# Designing a nanobody against an MgtE intracellular domain

The target is a protein from the Terrabacteria group that contains the intracellular domain of the magnesium transporter MgtE, and the sequence used here may be just one domain of it. The site is a patch of helices and connecting loops with a mix of hydrophobic, polar and charged side chains.

Target sequence: MKGGMSMELNEKIIARLIEPADIAFLNQKQPFDLAVLYGELDEESQAYLLSLLTDESRADLLSFLNPEDAAEFLEEMEIEEQQNILSY

Starting nanobody: QVQLVESGGGLVQAGGSLRLSCAASRRIFFAYAMAWFRQAPGKEREFVAKITVAGNTTTYGDSVKGRFTISRDNAEYLVYLQMDSLKPEDTAVYYCAAIREYYTSNSPSDVSYWGQGTQVTVSS

Predicted structure:
């Protein structure tokens, strides 16, 4: 085993251990990288990830989801929130 | 559907204590920072306290720092506000709130979900 261990972002999300610096890193990721991370998470952890993202990052993530996943993403939002995100 | 439900409000004398509770759906409780706001008559909603999903960071409004404590019970999906050394100026409707963890300003406009509110009245 390696001496000392750092947690990956997906592990921190699953464990609910995200800190402010991690939020900054998440919002600097390219949309493809956010989509990969999103796809690795269960539904509850996906909801947590979405609460960590800016509206811009959420819109970028949505643009890289396949149509089926994009529809599921939008169904969980209120109509006003949907309109705000889609305006990006 | 019901997302956040407050309880525990009431009438208390100045210098007294009161504990508010907020029951949240599991999904909200583990995805959003949980917070308390309050609104006194004729005033705008004011930030009181916030606790992160991890439970490791708490933030308080200046007027309640040192007197109020926010905490969470992950087993029951409950958020508490322990209010000690209460003053008449603490009289307000207290609202449970869920805020995306990205937000740091703690403005009412940052809130994704509001409870219905519970009245706290502090008599002199």
């Amino acid at each position: 085993m390696k001496g000392g261990m750092s947690m990956e972002l997906n592990e921190k999300i699953i464990a609910r251990l995200i800190e402010p610096a991690d939020i900054a890193f998440l919002n600097q990721k390219q949309p493809f990288d956010l989509a990969v991370l999103y796809g690795e998470l269960d539904e509850e952890s996906q909801a947590y990830l979405l609460s960590l993202l800016t509206d811009e990052s959420r819109a970028d993530l949505l643009s890289f989801l396949n149509p089926e996943d994009a529809a599921e993403f939008l169904e969980e939002m209120e109509i006003e929130e949907q309109q705000n995100i889609l305006s990006y | 559907q019901v997302q956040l439900v407050e309880s525990g409000g009431g009438l208390v004398q100045a210098g007294g204590s009161l504990r508010l509770s907020c029951a949240a759906s599991r999904r909200i409780f583990f995805a959003y920072a949980m917070a308390w706001f309050r609104q006194a008559p004729g005033k705008e909603r004011e930030f009181v306290a916030k606790i992160t999903v991890a439970g490791n960071t708490t933030t308080y409004g200046d007027s309640v720092k040192g007197r109020f404590t926010i905490s969470r019970d992950n087993a029951e999906y409950l958020v508490y506000l322990q209010m000690d050394s209460l003053k008449p100026e603490d009289t307000a409707v207290y609202y449970c709130a869920a805020i995306r963890e990205y937000y740091t300003s703690n403005s009412p406009s940052d809130v994704s979900y509001w409870g219905q509110g519970t009245q706290v009245t502090v008599s002199s």

Residues are numbered sequentially along each chain, not by an antibody scheme. CDR1, CDR2 and CDR3 are the nanobody's binding loops, and every mutation is in the nanobody. All structures and binding outcomes here are computed, and nothing has been measured. Each round modifies the current lead, which at first is the starting nanobody.

1. Ala31 in CDR1 rests against target Ala47 and makes a backbone hydrogen bond to Ser51. Arg100 in CDR3 touches target Ser51 and Arg58, hydrogen-bonds to the Leu53 backbone and forms a salt bridge with Asp55. True or false: Ala31→Phe with Arg100→Gln strengthens predicted binding. False; predicted binding gets weaker, and the pair is dropped. The variant cannot be placed reliably on the target. Added bulk at 31 or lost charge at 100 could be responsible.

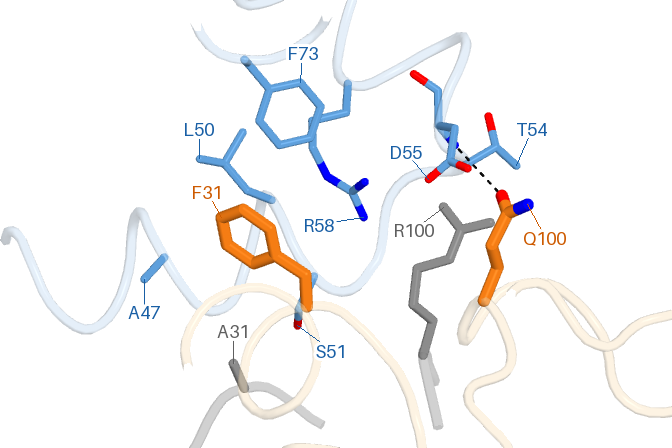
Ala31→Phe and Arg100→Gln near target Ala47, Ser51, Asp55 and Arg58, with old side chains gray, new ones orange and target residues blue. Each close-up shows one of several predicted models, with close polar atoms joined by dashes; a bond that most other predictions lack is treated as absent in the text.

2. Ala54 in CDR2 only grazes target Arg16 and Leu17. True or false: the Ala54→Phe variant is predicted to bind less tightly than the current lead. True, much less tightly, so alanine stays. No dependable binding arrangement emerges. Light contact need not mean spare room, and a phenyl ring may be too large to fit beside this target loop.

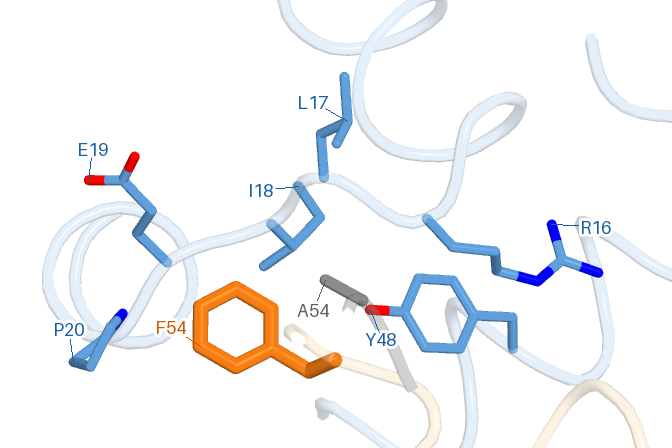
Ala54→Phe with target Arg16, Leu17 and Ile18.

3. Ser112 in CDR3 has no lasting contact with the target. If the current lead acquires Ser112→Leu, which way would predicted binding move? Sharply upward, and this variant becomes the current lead. Leu112 makes no steady contact either, but the interface changes elsewhere. Nanobody Phe30 now leans on target Arg16, Ala54 settles against Leu17, and Asn56 hydrogen-bonds to the Ile18 backbone. Meanwhile, nanobody Arg26 loses its packing with target Glu44, and salt bridges from Arg27 to target Glu76 and from Arg100 to target Asp55 disappear. Leucine may act indirectly by shaping CDR3, though the contacts do not establish this.

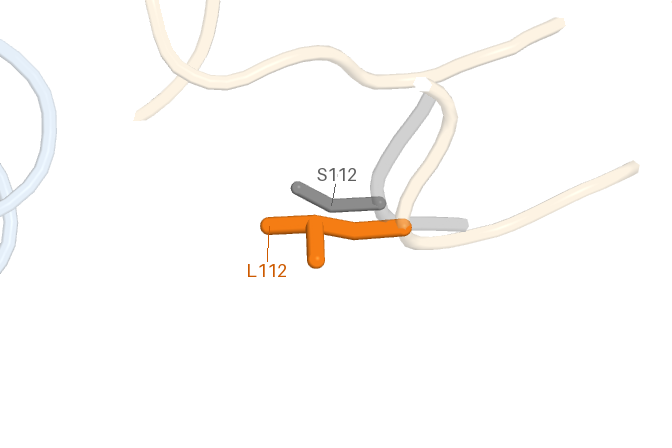
Ser112→Leu, with no target residue near enough to be drawn.

4. Tyr32 in CDR1 lies against target Ser51. True or false: Tyr32→Arg improves predicted affinity. False; it falls steeply, and tyrosine is kept. The modelled complex becomes uncertain. A flexible, charged chain is probably a poor substitute for a flat ring against this neutral helix residue.

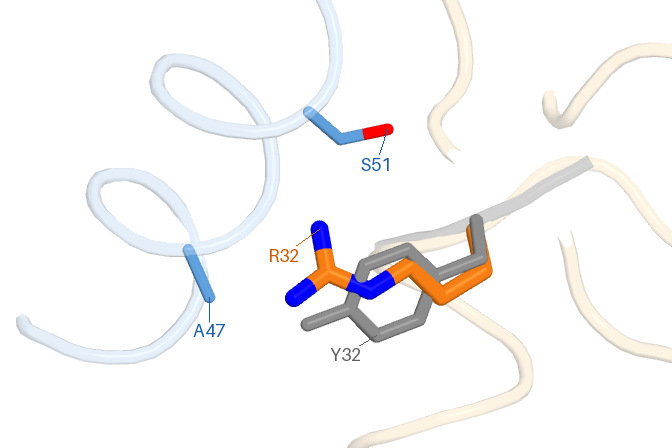
Tyr32→Arg with target Ala47 and Ser51.

5. Tyr102 in CDR3 shares a backbone hydrogen bond with target Ser51 and nestles against Leu52, Leu53 and Thr54. True or false: the Tyr102→Trp variant has lower predicted affinity than the current lead. True, far lower, and it is discarded. The prediction finds no convincing placement. Tryptophan's double ring may be too broad to fit while the backbone stays close enough to bond.

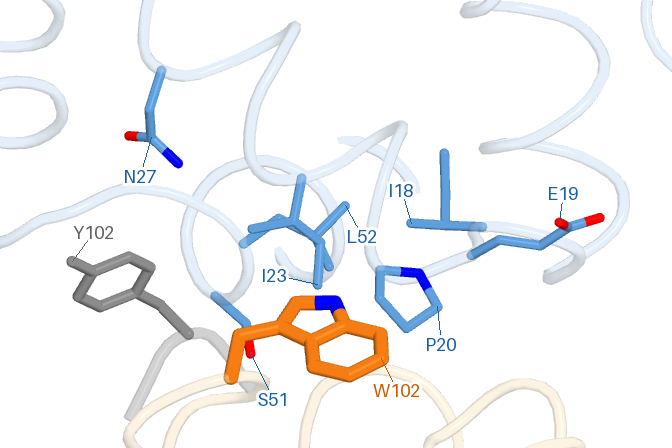
Tyr102→Trp with target Ile23, Asn27, Ser51 and Leu52.

6. In the current lead, Ala54 sits against target Leu17. Suppose it acquires Ala54→Leu: where does predicted binding go? Down, by a wide margin, so alanine remains. Again there is no trustworthy model of the complex. Pairing two leucines sounds attractive, but this result and the phenylalanine one both suggest that space matters more here than extra hydrophobic surface.

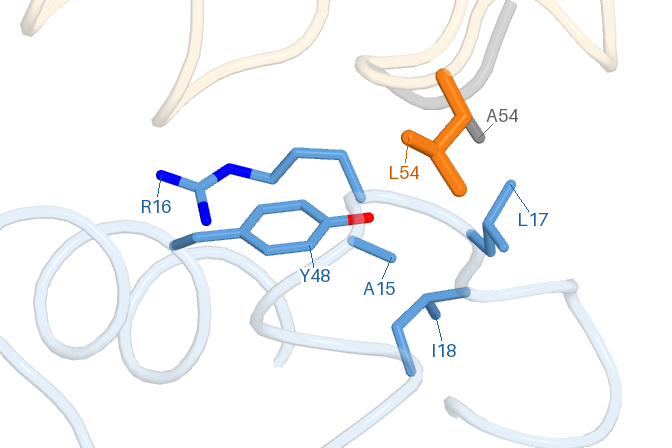
Ala54→Leu with target Arg16, Leu17, Ile18 and Tyr48.

7. Asn56 in CDR2 hydrogen-bonds to the backbone of target Ile18. True or false: Asn56→Lys strengthens modelled binding. False; modelled binding weakens, and asparagine is retained. Lys56 forms a salt bridge with target Glu19, but the Ile18 bond is gone, as is the contact between nanobody Ala54 and target Leu17. A flexible ion pair apparently does not make up for a short polar side chain that holds the two loops together.

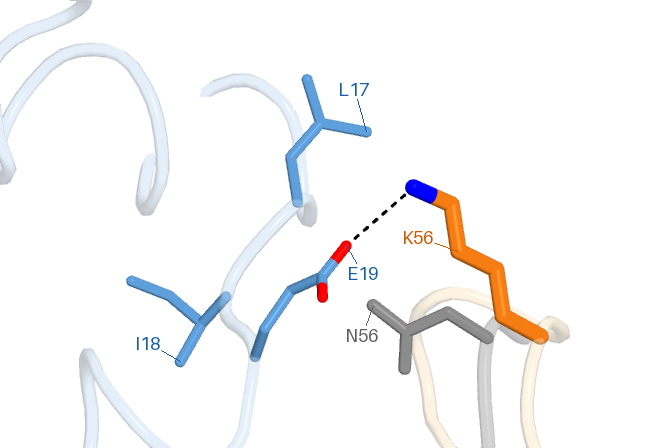
Asn56→Lys with target Leu17, Ile18 and Glu19.

8. Tyr102 contacts target Ser51 through Thr54, and its CDR3 neighbor Tyr103 touches and hydrogen-bonds to target Asp55. True or false: the variant with Tyr102→Ile and Tyr103→Ile is expected to bind less tightly than the current lead. False; it is expected to bind more tightly and becomes the current lead. Ile102 keeps the Ser51 backbone bond and the contacts with Leu52, Leu53 and Thr54. Ile103 has no steady target contact, while nanobody Arg100 regains its salt bridge with Asp55. A compact hydrophobic side chain may suit the leucine-rich patch, but neither mutation can be credited alone.

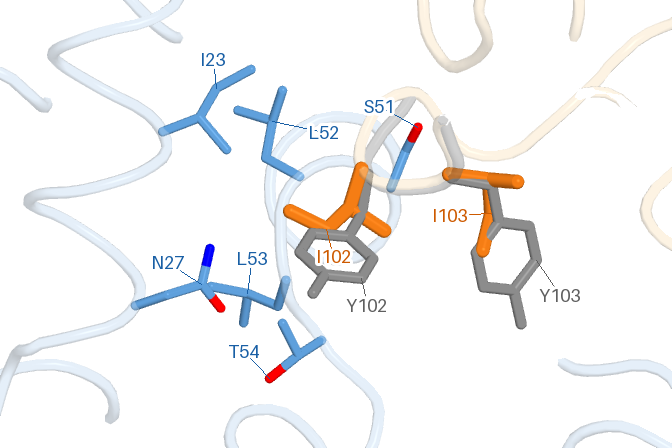
Tyr102→Ile and Tyr103→Ile with target Ser51, Leu52, Leu53 and Thr54.

9. Ala31 still touches target Ala47 and bonds to Ser51 through its backbone. If the current lead takes on Ala31→Leu, which way would predicted binding move? Steeply downward, and the mutation is rejected. The variant has no well-defined position on the target. Alanine facing alanine lets the loop approach the helix closely, and leucine probably pushes them apart, as phenylalanine may have done in round 1.

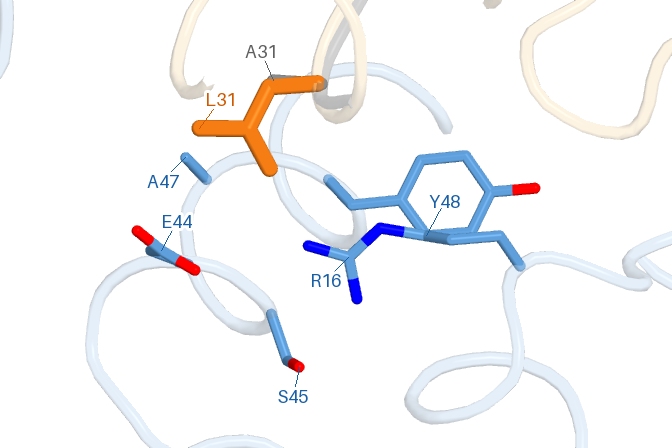
Ala31→Leu with target Glu44, Ala47 and Tyr48.

10. Ile102 lies along target Leu52, Leu53 and Thr54, with its backbone bonded to Ser51. True or false: Ile102→Trp strengthens predicted binding. False; the prediction is much weaker, so isoleucine stays. No reliable complex is found. Tryptophan has now fared badly in two backgrounds, which supports a limit on size or shape at this position.

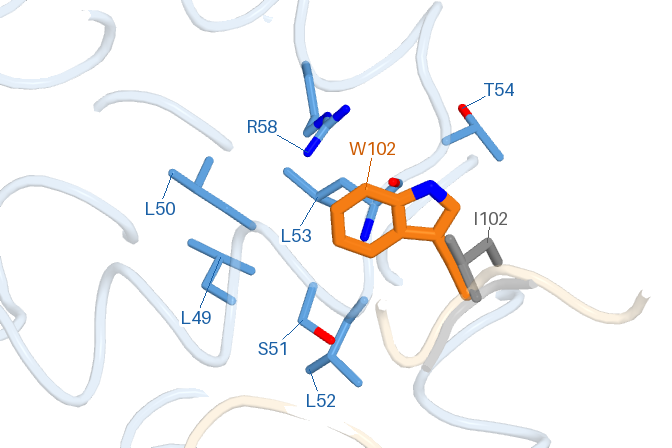
Ile102→Trp with target Ser51, Leu52, Leu53 and Thr54.

11. Val53 in CDR2 fits against target Arg16 and Tyr48. True or false: the Val53→Ile variant is predicted to bind less tightly than the current lead. True, and by a lot, so valine is kept. The binding arrangement becomes uncertain. Isoleucine adds only one carbon, which suggests that the fit against these two side chains is already snug.

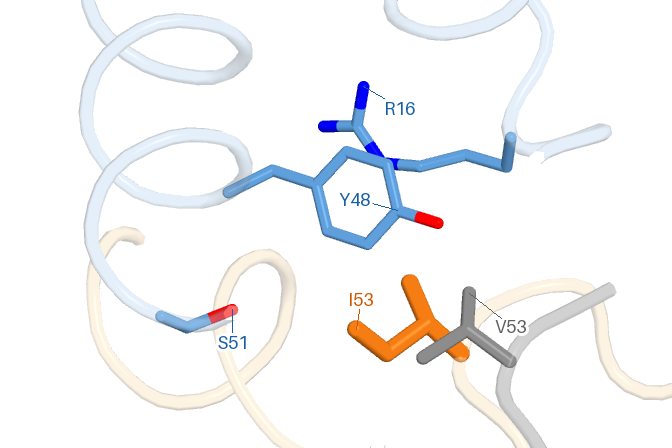
Val53→Ile with target Arg16, Tyr48 and Ser51.

12. Tyr32 touches target Ser51, and Ala54 touches target Leu17. With both Tyr32→Thr and Ala54→Ser, where would predicted binding go? Downward, and neither is carried forward. Thr32 only brushes Ser51, and Ser54 makes faint contact with Arg16 and Ile18. Nanobody Arg26 returns to target Glu44, but the Phe30 packing with target Arg16, the Asn56 bond to target Ile18 and the Arg100 bridge to target Asp55 are lost. The interface seems to loosen, though either mutation could be the cause.

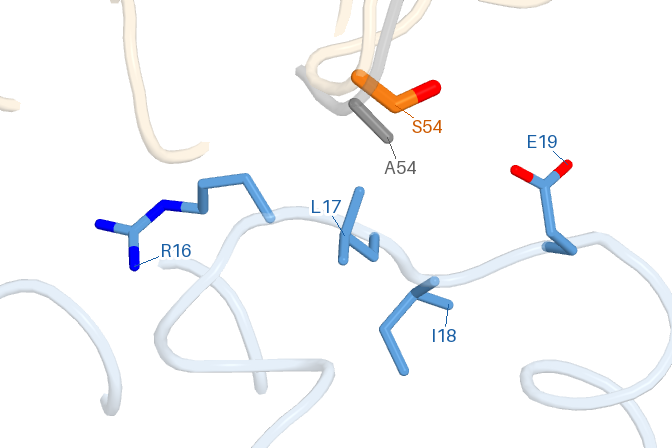
Ala54→Ser with target Arg16, Leu17, Ile18 and Glu19.

13. Glu101 in CDR3 hydrogen-bonds to target Ser51 through its backbone and rests against Leu52. True or false: Glu101→Leu raises predicted affinity. False; it drops greatly, and glutamate remains. The variant cannot be positioned with any certainty. The contacts do not explain this well, since leucine could in principle make the same backbone bonds. Glutamate may help maintain the loop's shape.

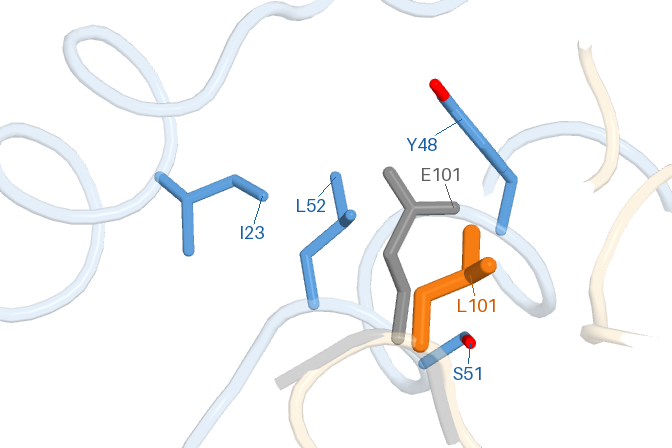
Glu101→Leu with target Tyr48, Ser51 and Leu52.

14. Phe30 in CDR1 leans on target Arg16 and makes a backbone hydrogen bond to it. True or false: the Phe30→Arg variant is modelled to bind less tightly than the current lead. False; it is modelled to bind more tightly and takes over as the current lead. Arg30 keeps both interactions and also reaches target Glu44, forming a salt bridge. Nanobody Arg26 comes against Glu44 too, while Arg100 loses its bridge to target Asp55. The gains at Glu44 seem to outweigh that loss and the like charge of nearby Arg16.

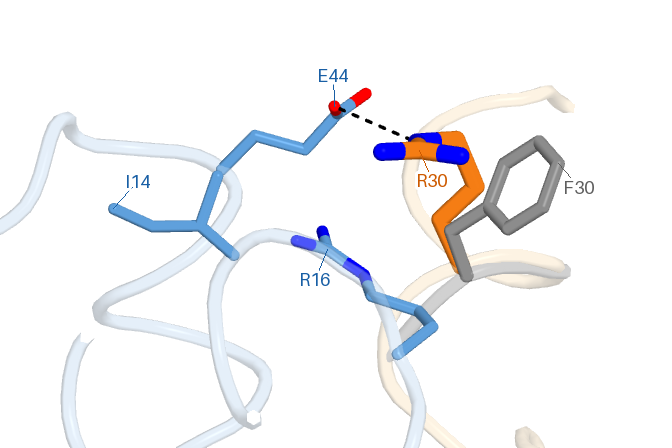
Phe30→Arg with target Ile14, Arg16 and Glu44.

15. Arg30 now spans target Arg16 and Glu44. If the current lead acquires Arg30→Tyr, which way would predicted binding move? Downward, so arginine stays. Tyr30 preserves the backbone bond and packing with Arg16, but neither it nor nanobody Arg26 packs against Glu44. Removing the repulsion from Arg16 apparently matters less than losing the salt bridge.

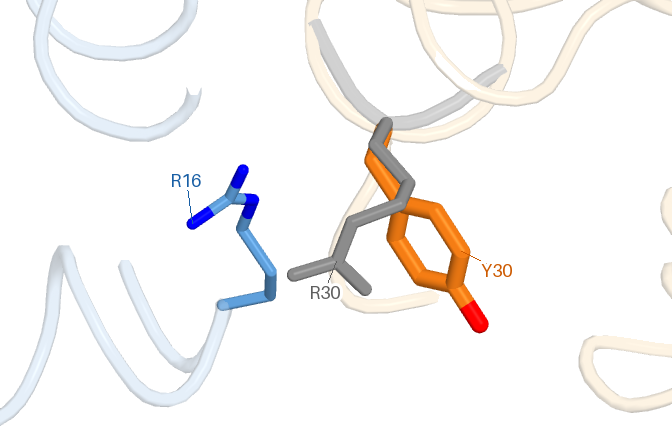
Arg30→Tyr with target Arg16.

16. Arg100 touches target Ser51 and Arg58, despite sharing the latter's positive charge. True or false: Arg100→Thr strengthens predicted binding. False; predicted binding is much weaker, and arginine is retained. Thr100 touches only Ser51. The Asp55 bridge was already absent, so the likely cost is the loss of a long side chain that reaches Arg58. Like charges side by side do not always make a contact unfavorable overall.

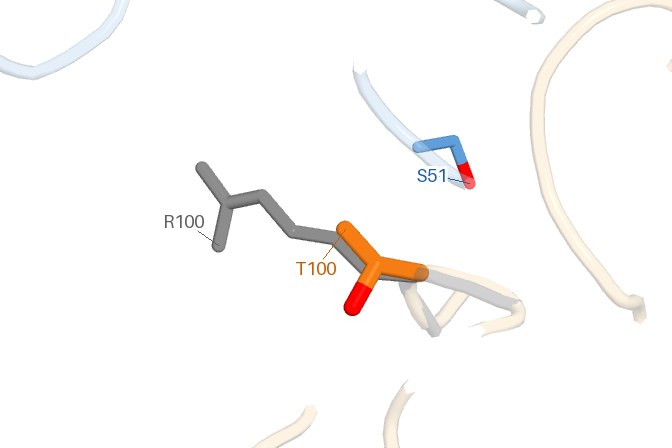
Arg100→Thr with target Ser51.

17. Arg30 contacts target Arg16 and Glu44, while Val53 contacts target Arg16 and Tyr48. True or false: the variant with Arg30→Lys and Val53→Glu has lower predicted affinity than the current lead. True, far lower, and both are dropped. Each new residue keeps its predecessor's contacts, but the nanobody shifts. Its Ala54 and Gly55 engage target Ile18, and its Tyr113 reaches target Glu80, while Arg26, Ala54 and Asn56 lose their earlier contacts with target Glu44, Leu17 and Ile18, respectively. A charge in valine's snug spot is a plausible cause, but lysine cannot be ruled out.

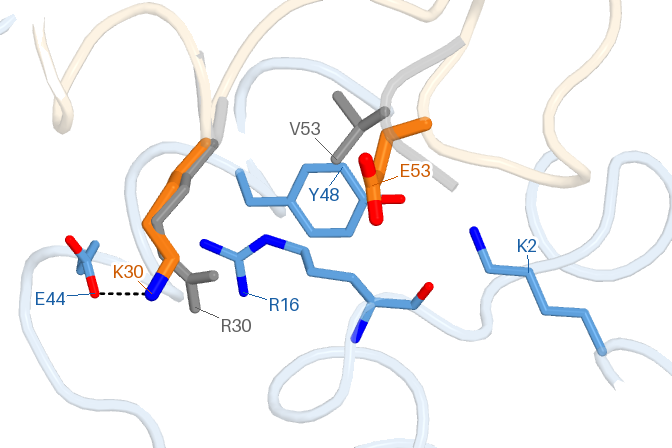
Arg30→Lys and Val53→Glu with target Arg16, Glu44 and Tyr48.

18. Arg26 in CDR1 forms a salt bridge with target Glu44, and Ala31 contacts target Ala47 and Ser51. Given both Arg26→Lys and Ala31→Glu, where would predicted binding go? Far downward, leaving the current lead unchanged. No credible arrangement is found. Lysine preserves the charge at 26, whereas glutamate brings bulk and negative charge near the acidic Glu44. That fits the earlier results at 31, although the two effects are not separated.

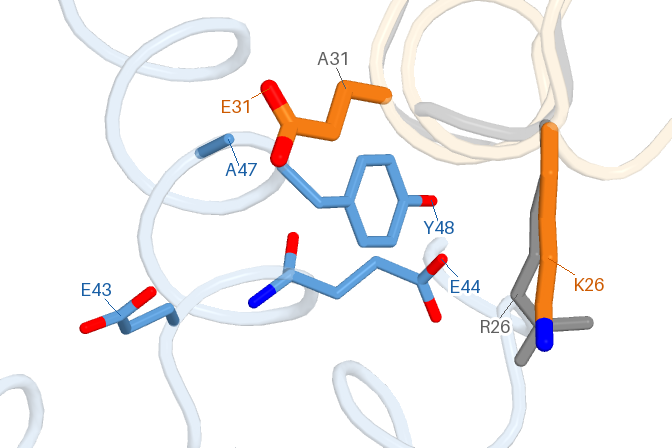
Arg26→Lys and Ala31→Glu with target Glu43, Glu44, Ala47 and Tyr48.

19. Arg30 has a backbone bond to target Arg16, side-chain contact with it, and a salt bridge with Glu44. True or false: Arg30→His strengthens predicted binding. False; predicted binding gets weaker, so arginine is kept. His30 retains only the backbone bond. Being shorter and mostly uncharged at neutral pH, histidine is probably unable to span the two target residues.

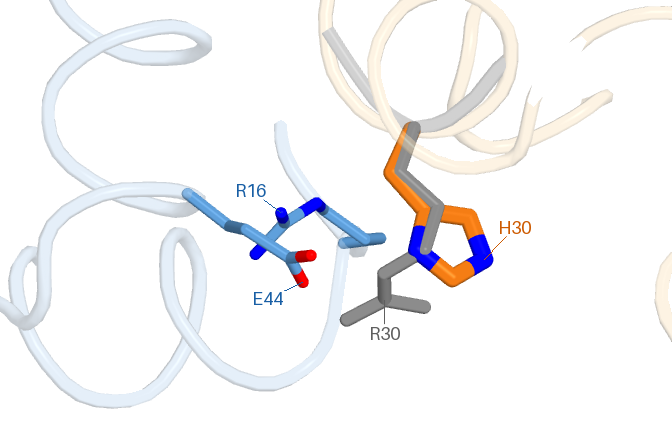
Arg30→His with target Arg16 and Glu44.

The best design overall is the lead from round 14, which carries Phe30→Arg, Tyr102→Ile, Tyr103→Ile and Ser112→Leu. It is predicted to bind far better than the starting nanobody, and its interface is modelled with confidence.

Final nanobody: QVQLVESGGGLVQAGGSLRLSCAASRRIFRAYAMAWFRQAPGKEREFVAKITVAGNTTTYGDSVKGRFTISRDNAEYLVYLQMDSLKPEDTAVYYCAAIREIITSNSPSDVLYWGQGTQVTVSS

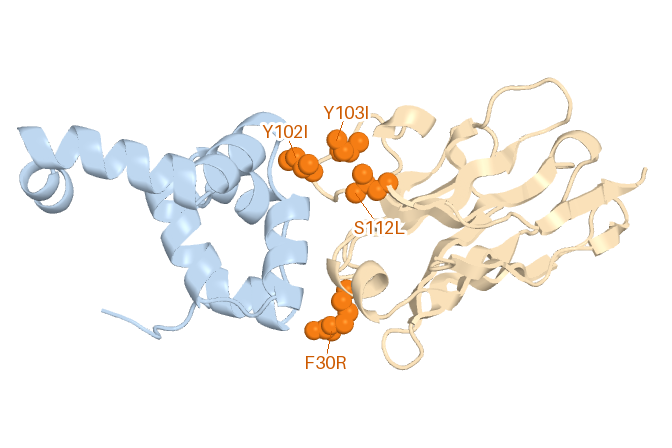
The final complex, with the target pale blue, the nanobody pale orange and the side chains that differ from the start shown as orange spheres.

Against this target, the predictions favor a close fit anchored by backbone hydrogen bonds: nanobody residue 30 to target Arg16, and residues 31, 101 and 102 to target Ser51. They favor long, positive side chains facing target Glu44, supplied by Arg26 and Arg30, and the reach of Arg100 toward target Arg58. The tight spots suit small nonpolar residues, with Ala31 against target Ala47, Val53 against Arg16 and Tyr48, and Ala54 against Leu17.

The predictions also favor keeping Tyr32 over target Ser51, Asn56 bonded to the target's Ile18 backbone, and glutamate at 101. Isoleucine at 102, introduced together with Ile103, fits along target Leu52 to Thr54, and leucine at 112 helps without steadily touching the target. They disfavor extra bulk at 31, 53 and 54, tryptophan at 102, neutral rings at 30, a short side chain at 100, and trading the hydrogen bond at 56 for a salt bridge.